Interviewer: The target is a bacterial PemK family protein: MIPLTLSRGDVVLTRFPFTDLMGSSLRPAVVVSQGQVGQDIVLVAVSSVVRGSLVPTDYSIDITHPEFALTGLRVTSVLRMHKLAAVERSVVVRRLGRLGPRLQAEVDRLLCAVLGL

The starting nanobody, numbered sequentially along its chain, is: QVQLVESGGGLVQAGGSLRLSCAVSGRTSEVNAAGWFRQAPGKEREFVATIIWRDGFALYADSVKGRFTISRDTAKNMVFLQMNSLKIEDTALYYCAVDTKKGYDGLERPSEYDYWGQGTQVTVSS

Backbone model:
């Protein structure tokens, strides 16, 4: 097994906690934390199954987006910017791909909006 | 349309092994993931294992990790479940299932899977 090195902008498959903290599920997520600081990373949830209404800070990565192939996602997917979690990096199953620069810029902007920055 | 036929179930003593097979036919080019679920009487269908078809990455329920191995043969369109160190609580009807939706999330959930086999019974005796 090759050790997994993770950095901001990586798209990963991971256990991601439910917002009620009563468990977790496997899903894609984006690493949004900087650098290697301890064992933890901060993730934003990705979903290919949209339930309920989208919120203003959601971002849909359409399959036709010029950077879509870099993400390693296989279908149009939604970044749920308000669904942040800090997890130990060991819970990540594998890297799927990365955000390209256009997608990274959108994520940065929407995270600031979510956090009031 | 995808059709699934399971085989390999039976009666086995605790600590024994069985190998389940699932033949996948029809529009097999659309297969994203194939998995195994099980259902004991009076219980809900439970995730056992799934394999992502294209790259062979496998996911397992915690209750079977280290004892069960899922594999696939993409040339023959077969999915296998090698079950070792069987326990009485592994007794259930085992279903093969296929997902064609191409997402990565929710592969442990029965609702993600589009096609199902009829099931093969596994009975573990003491």
């Amino acid at each position: 097994m090759i050790p997994l090195t993770l950095s901001r902008g990586d798209v990963v498959l991971t256990r991601f906690p439910f917002t009620d903290l009563m468990g977790s599920s496997l899903r894609p997520a984006v690493v949004v934390s900087q650098g290697q600081v301890g064992q933890d990373i901060v993730l934003v949830a990705v979903s290919s199954v949209v339930r309920g209404s989208l919120v203003p800070t959601d971002y849909s990565i359409d399959i036709t987006h010029p950077e879509f192939a870099l993400t390693g996602l296989r279908v149009t997917s939604v970044l749920r910017m308000h669904k942040l979690a800090a997890v130990e990096r060991s819970v990540v199953v594998r890297r799927l791909g990365r955000l390209g620069p256009r997608l990274q810029a959108e994520v940065d902007r929407l995270l600031c909006a979510v956090l009031g920055l | 349309q995808v059709q699934l036929v399971e085989s390999g179930g039976g009666l086995v003593q605790a600590g024994g092994s069985l190998r389940l097979s699932c033949a996948v036919s029809g529009r097999t080019s659309e297969v994203n993931a194939a998995g195994w679920f099980r259902q004991a009487p009076g219980k809900e269908r439970e995730f056992v294992a799934t394999i992502i078809w294209r790259d062979g990455f496998a996911l397992y329920a915690d209750s079977v990790k280290g004892r069960f191995t899922i594999s696939r043969d993409t040339a023959k369109n077969m999915v296998f479940l090698q079950m070792n160190s069987l326990k009485i609580e592994d007794t259930a009807l085992y279903y093969c299932a296929v997902d064609t939706k191409k997402g990565y999330d929710g592969l442990e959930r029965p609702s993600e899977y589009d096609y199902w086999g009829q099931g093969t019974q596994v009975t573990v005796s003491s």

Designer: All structures and binding effects here are model predictions, and experiments might show otherwise.

Interviewer: The first trial is E108Y in the binder's CDR3, where the glutamate grazes target S25 and L26. Should I worry about binding?

Designer: Yes, it is predicted to worsen, with no reliable placement on the target. An aromatic ring may be too bulky beside this strand.

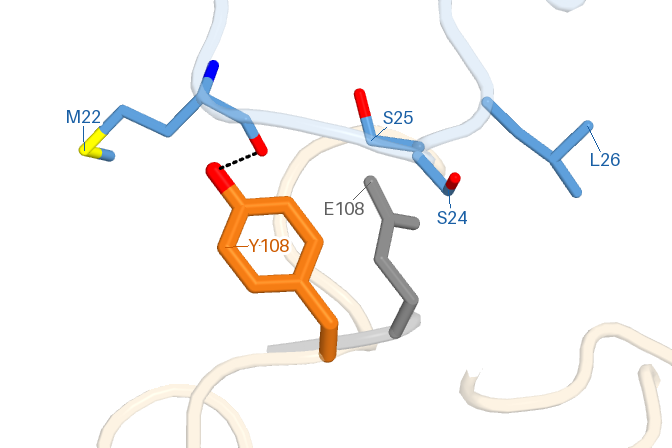
E108Y near target S25 and L26, with the old side chain gray, the new one orange and target residues blue. Here and below, any dashes link polar atoms that lie close in one sampled model; the text goes by what most predictions agree on, which may be fewer bonds.

Interviewer: Next come F57W and D105I. In CDR2, F57 rests against target L13, V93 and R94. In CDR3, D105 lies against target R27 and S47 and hydrogen-bonds to S48. How does this compare with the parent sequence?

Designer: Predicted binding is far worse, and the pose is uncertain. Isoleucine cannot make aspartate's side-chain hydrogen bonds, a plausible cause, though the mutations aren't separated.

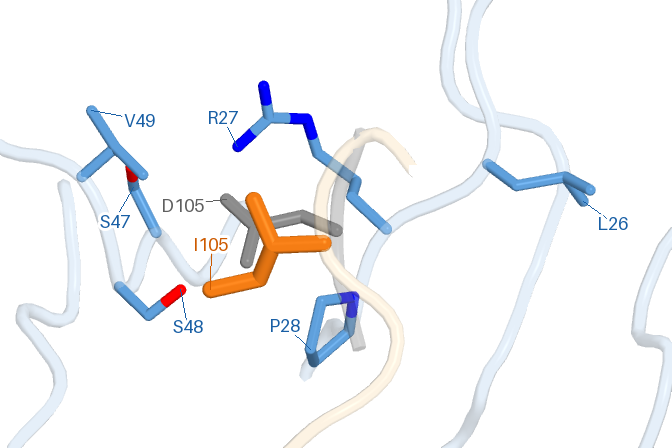
D105I overlaid on the parent's pose, near target R27, S47 and S48.

Interviewer: Take D55G, L59Q and G106W. D55 forms a salt bridge with target R94, L59 leans on target L26, and G106 just brushes it. Stronger or weaker?

Designer: Predicted to be much weaker, without a dependable pose. Removing a charge, making a hydrophobic contact polar and adding bulk could each contribute.

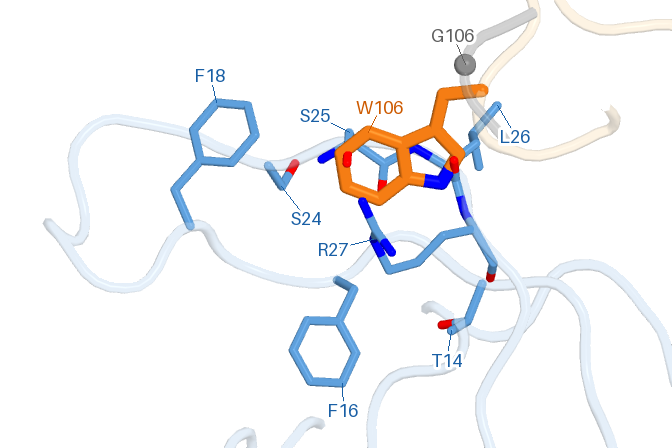
G106W overlaid on the parent's pose, near target S25, L26 and R27.

Interviewer: Now L59V with Y104W. L59 touches target L26, while Y104 in CDR3 sits against target P28, R74 and L96. Might this bind more poorly?

Designer: No, it is expected to bind better, and becomes the parent sequence. V59 still touches L26. W104 meets target L13, P28, L73 and L96 and hydrogen-bonds to the G72 backbone. The larger ring probably suits this mostly hydrophobic patch, although both mutations may matter.

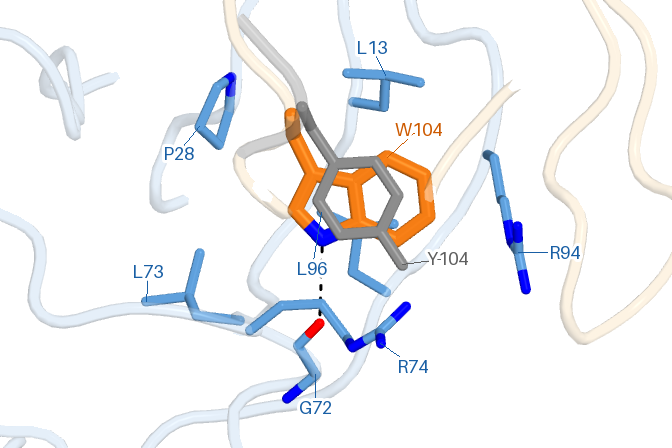
Y104W among target L13, P28, G72, L73 and L96.

Interviewer: Does G106W alone, replacing the glycine that skims target L26, disrupt association?

Designer: Yes, the prediction is worse, so glycine stays. W106 contacts target S25 and makes a backbone hydrogen bond with L26, so the contacts don't explain the loss. Perhaps the loop needs glycine's flexibility.

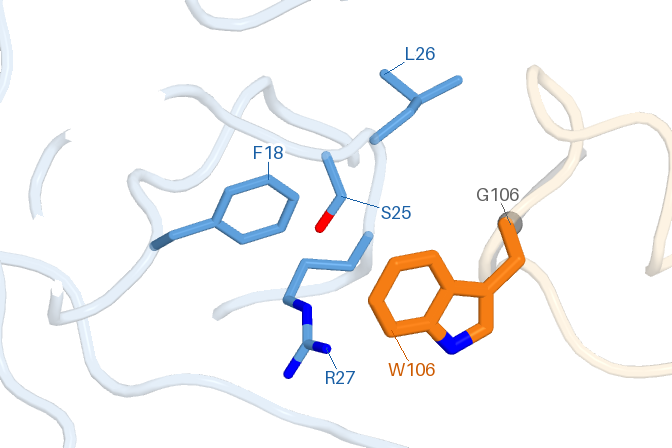
G106W beside target S25 and L26.

Interviewer: E108 now forms a salt bridge with target R15 and touches L26. Should E108D worry me?

Designer: No, it should enhance predicted binding, and it is carried forward. D108 nestles against target S25 and L26 and hydrogen-bonds to the L26 backbone. Binder D62, in the framework, takes over the R15 salt bridge, and D105 gains one with target R27. The shorter acid seems to fit this strand better than glutamate or tyrosine.

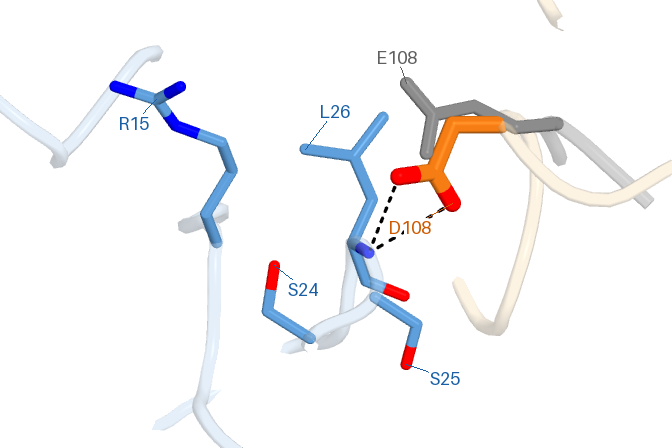
E108D near target R15, S25 and L26.

Interviewer: Consider K102W, W104V and D105V in CDR3. K102 grazes target R74 and V75, W104 covers the patch around target P28, and D105 bonds with target R27, S47 and S48. How does it compare?

Designer: The model ranks it far below the parent sequence and cannot place it reliably. The valines give up a broad ring and a polar network, which probably hurts, but no single mutation can be blamed.

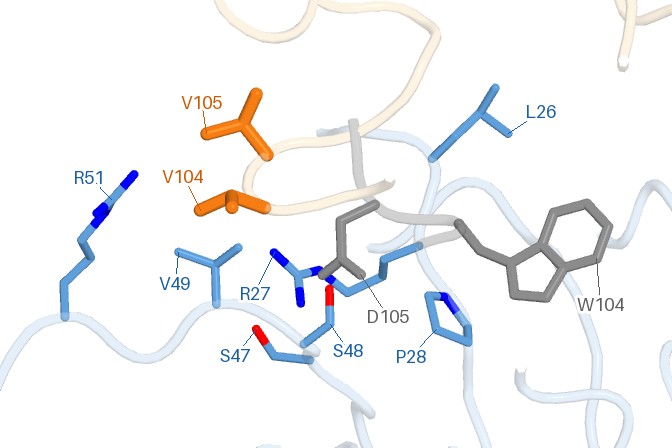
W104V and D105V overlaid on the parent's pose, with target R27, P28, S47 and S48.

Interviewer: Then R54Y, F57W and D99K. In CDR2, R54 presses against the like-charged target R74, and F57 touches target V93 and R94. D99 in CDR3 has no lasting contact. Stronger or weaker?

Designer: Predicted to be stronger, so all three are kept. Y54 lies against R74 without the charge repulsion, W57 also reaches target L13, and binder K102 settles against R74. K99 still has no lasting contact. Relieved repulsion and broader packing are plausible reasons, but the credit can't be divided.

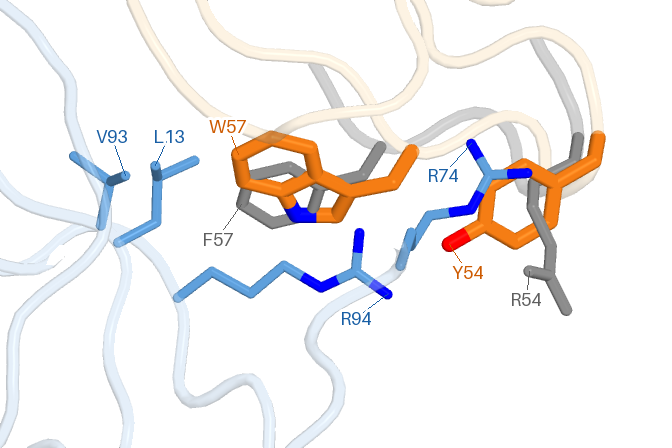
F57W and R54Y with target L13, R74, V93 and R94.

Interviewer: What about Y54R, W57Q and D108V? Y54 touches target R74, W57 spans target L13, V93 and R94, and D108 holds target S25 and L26. Might binding be poorer?

Designer: Yes, much poorer binding is expected, with no trustworthy pose. Likely contributors are a positive charge returning near R74, a lost aromatic surface and valine's inability to hydrogen-bond through its side chain.

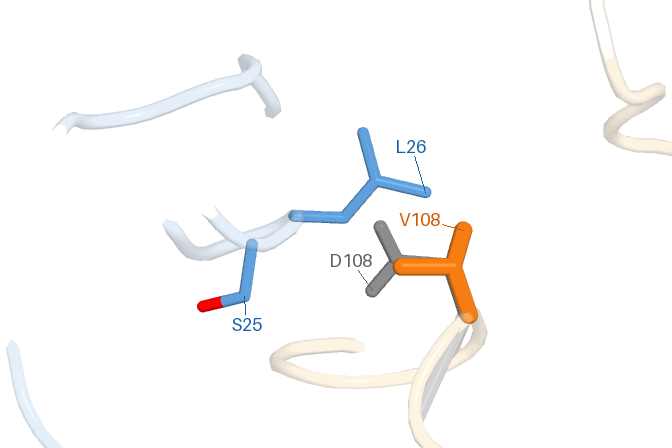
D108V overlaid on the parent's pose, beside target S25 and L26.

Interviewer: Now Y54V, V59N and G106E. Y54 rests on target R74, V59 on target L26, and G106 now shares a backbone hydrogen bond with L26. Is association disrupted?

Designer: Yes, it is modelled as weaker. E106 keeps that bond and adds a salt bridge with target R27, but V54 and binder K102 no longer pack against R74, and N59 only brushes L26 and V93. The lost packing may outweigh the new charge pair.

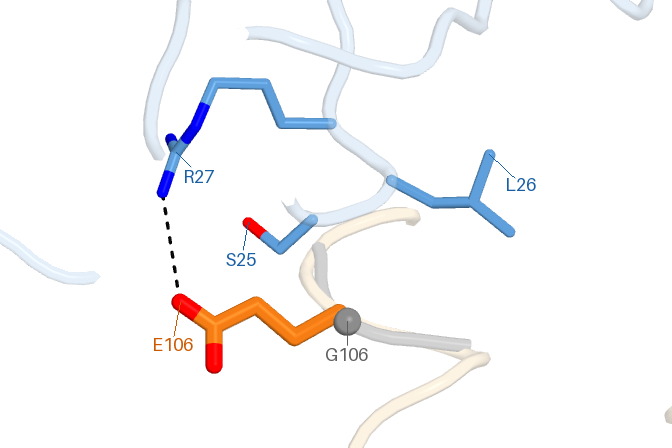
G106E near target S25, L26 and R27.

Interviewer: V59L restores leucine where valine touches target L26. Could that wreck binding?

Designer: No, predicted binding is about the same, and valine stays. L59 only skims target L26 and V93, and binder D108 and R109 lose some contacts with that stretch at S25 and L26. Either side chain seems acceptable, suggesting that Y104W supplied most of their earlier joint gain.

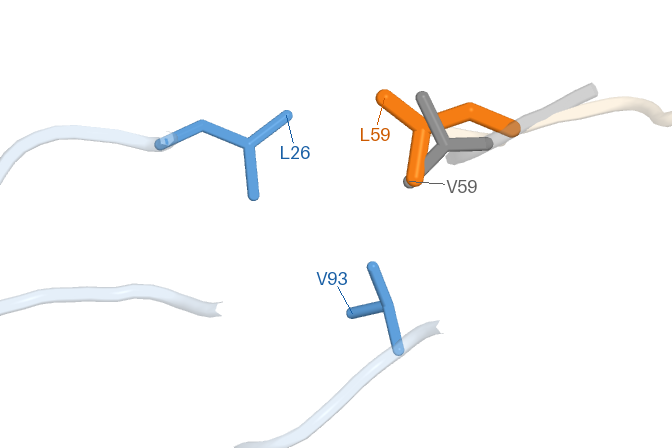
V59L beside target L26 and V93.

Interviewer: Next are Y54S, D55E and V59A, whose current residues contact target R74, R94 and L26, respectively. How does this compare with the parent sequence?

Designer: Far worse, by prediction. S54 hardly reaches R74, E55 loses the salt bridge, and A59 touches target V93 instead. Binder W57 trades target L13 and V93 for L96, and binder N32 loses its hydrogen bond to R74. Together the mutations appear to unseat CDR2.

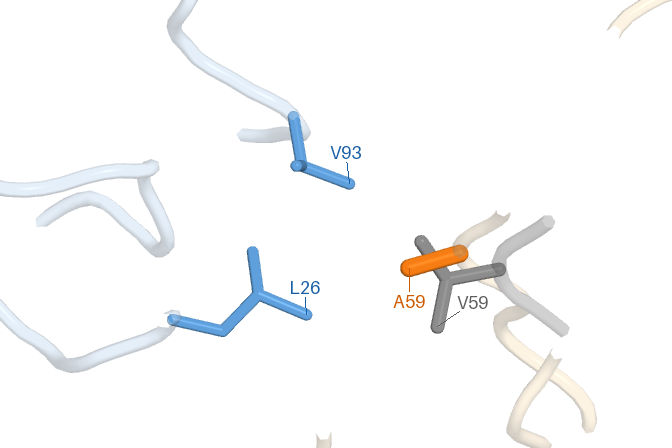
V59A near target L26 and V93.

Interviewer: L107 in CDR3 only lightly touches target L13 and L26. Does L107W strengthen or weaken binding?

Designer: It is predicted to weaken it greatly. W107 merely grazes L26, and binder R109 loses contact with target S25. Such small changes don't explain so large a drop, though the ring might distort the loop.

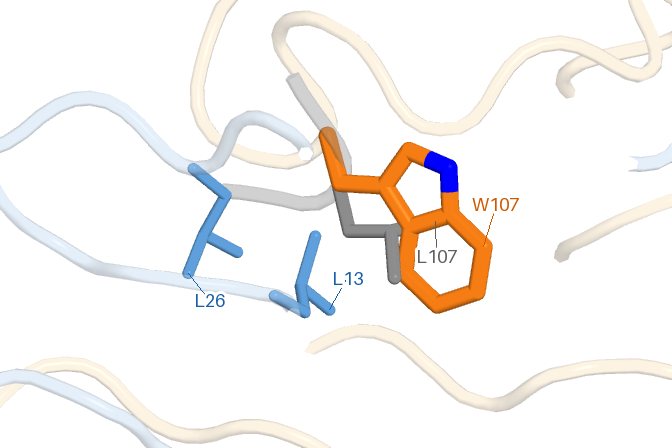
L107W near target L13 and L26.

Interviewer: W104 contacts target L13, P28, L73, R74 and L96 and hydrogen-bonds to the G72 backbone. Might W104K bind more poorly?

Designer: Yes, far poorer binding is expected, and no convincing pose emerges. Lysine probably cannot cover the hydrophobic patch, and it would bring a positive charge near R74.

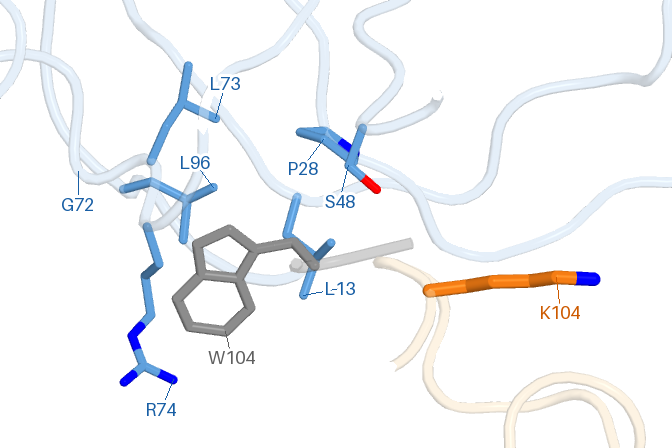
W104K overlaid on the parent's pose, among target L13, P28, R74 and L96.

Interviewer: Take W104F, G106L and L107F. W104 occupies that same patch, G106 bonds to the target L26 backbone, and L107 skims target L13 and L26. Is association disrupted?

Designer: Yes, severely, in the model. F104 keeps target P28, R74 and L96 but loses L13, L73 and the G72 bond. L106 keeps its backbone bond, and F107 packs against L13 and L26. The smaller ring at 104 may cost binding, as may added bulk at 106 and 107, where tryptophan also fares worse.

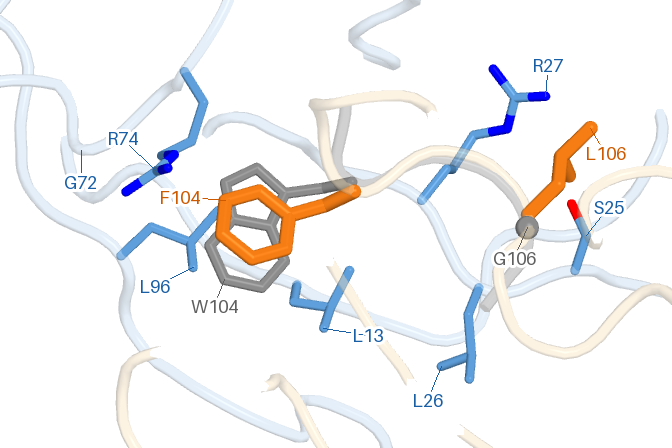
W104F and G106L with target L13, L26, G72, R74 and L96.

Interviewer: G103 in CDR3 makes only faint contact with target S48 and V75. Should I worry about G103Y?

Designer: No, it is predicted to improve binding, and it is kept. Y103 packs against target S48, V49 and V75, and binder D105 gains contact with V49, although W104 loses L73. The ring probably fills space between target loops that glycine leaves empty.

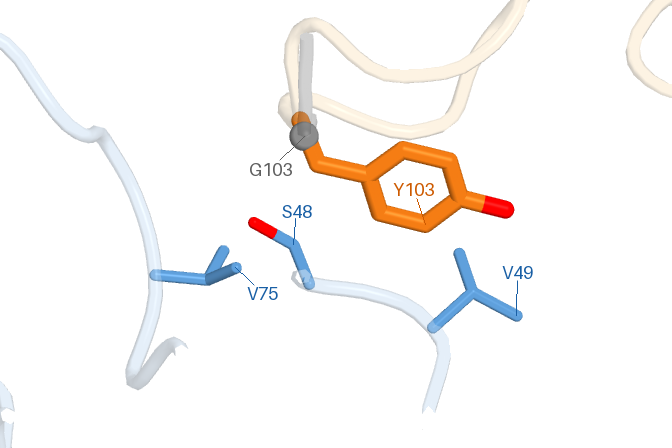
G103Y against target S48, V49 and V75.

Interviewer: Which design is best overall?

Designer: This last one, carrying R54Y, F57W, L59V, D99K, G103Y, Y104W and E108D. It is predicted to bind far better than the start, with a confidently modelled interface.

Its sequence is: QVQLVESGGGLVQAGGSLRLSCAVSGRTSEVNAAGWFRQAPGKEREFVATIIWYDGWAVYADSVKGRFTISRDTAKNMVFLQMNSLKIEDTALYYCAVKTKKYWDGLDRPSEYDYWGQGTQVTVSS

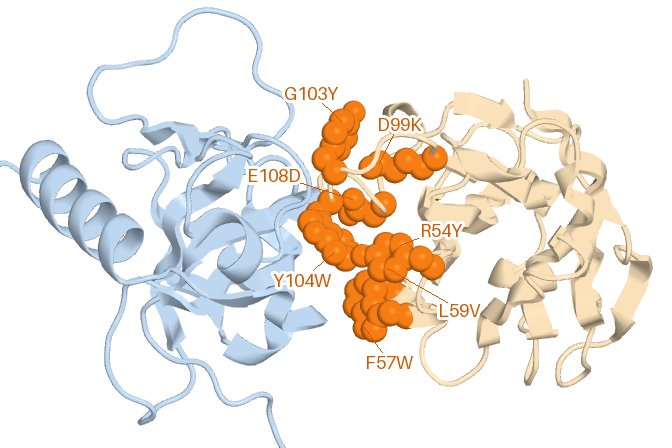
The final complex, with the target pale blue, the binder pale orange and side chains that differ from the start as orange spheres.

Interviewer: What does this target want from a binder?

Designer: In CDR3, the predictions favor tryptophan at 104, covering target L13, P28 and L96 and bonding to the G72 backbone, and tyrosine at 103, against target V49 and V75. They also favor aspartate at 105 for target S48, aspartate at 108 for the target L26 backbone, and keeping G106 and L107.

In CDR2, the evidence comes mostly from combined mutations. It favors tyrosine at 54 against target R74, aspartate at 55 for target R94, tryptophan at 57 over target L13 and V93, and valine or leucine at 59 near target L26.

The predictions argue against lysine or smaller side chains at 104 and bulky rings at 106 through 108. More tentatively, they discourage arginine at 54 and hydrophobic replacements for D105.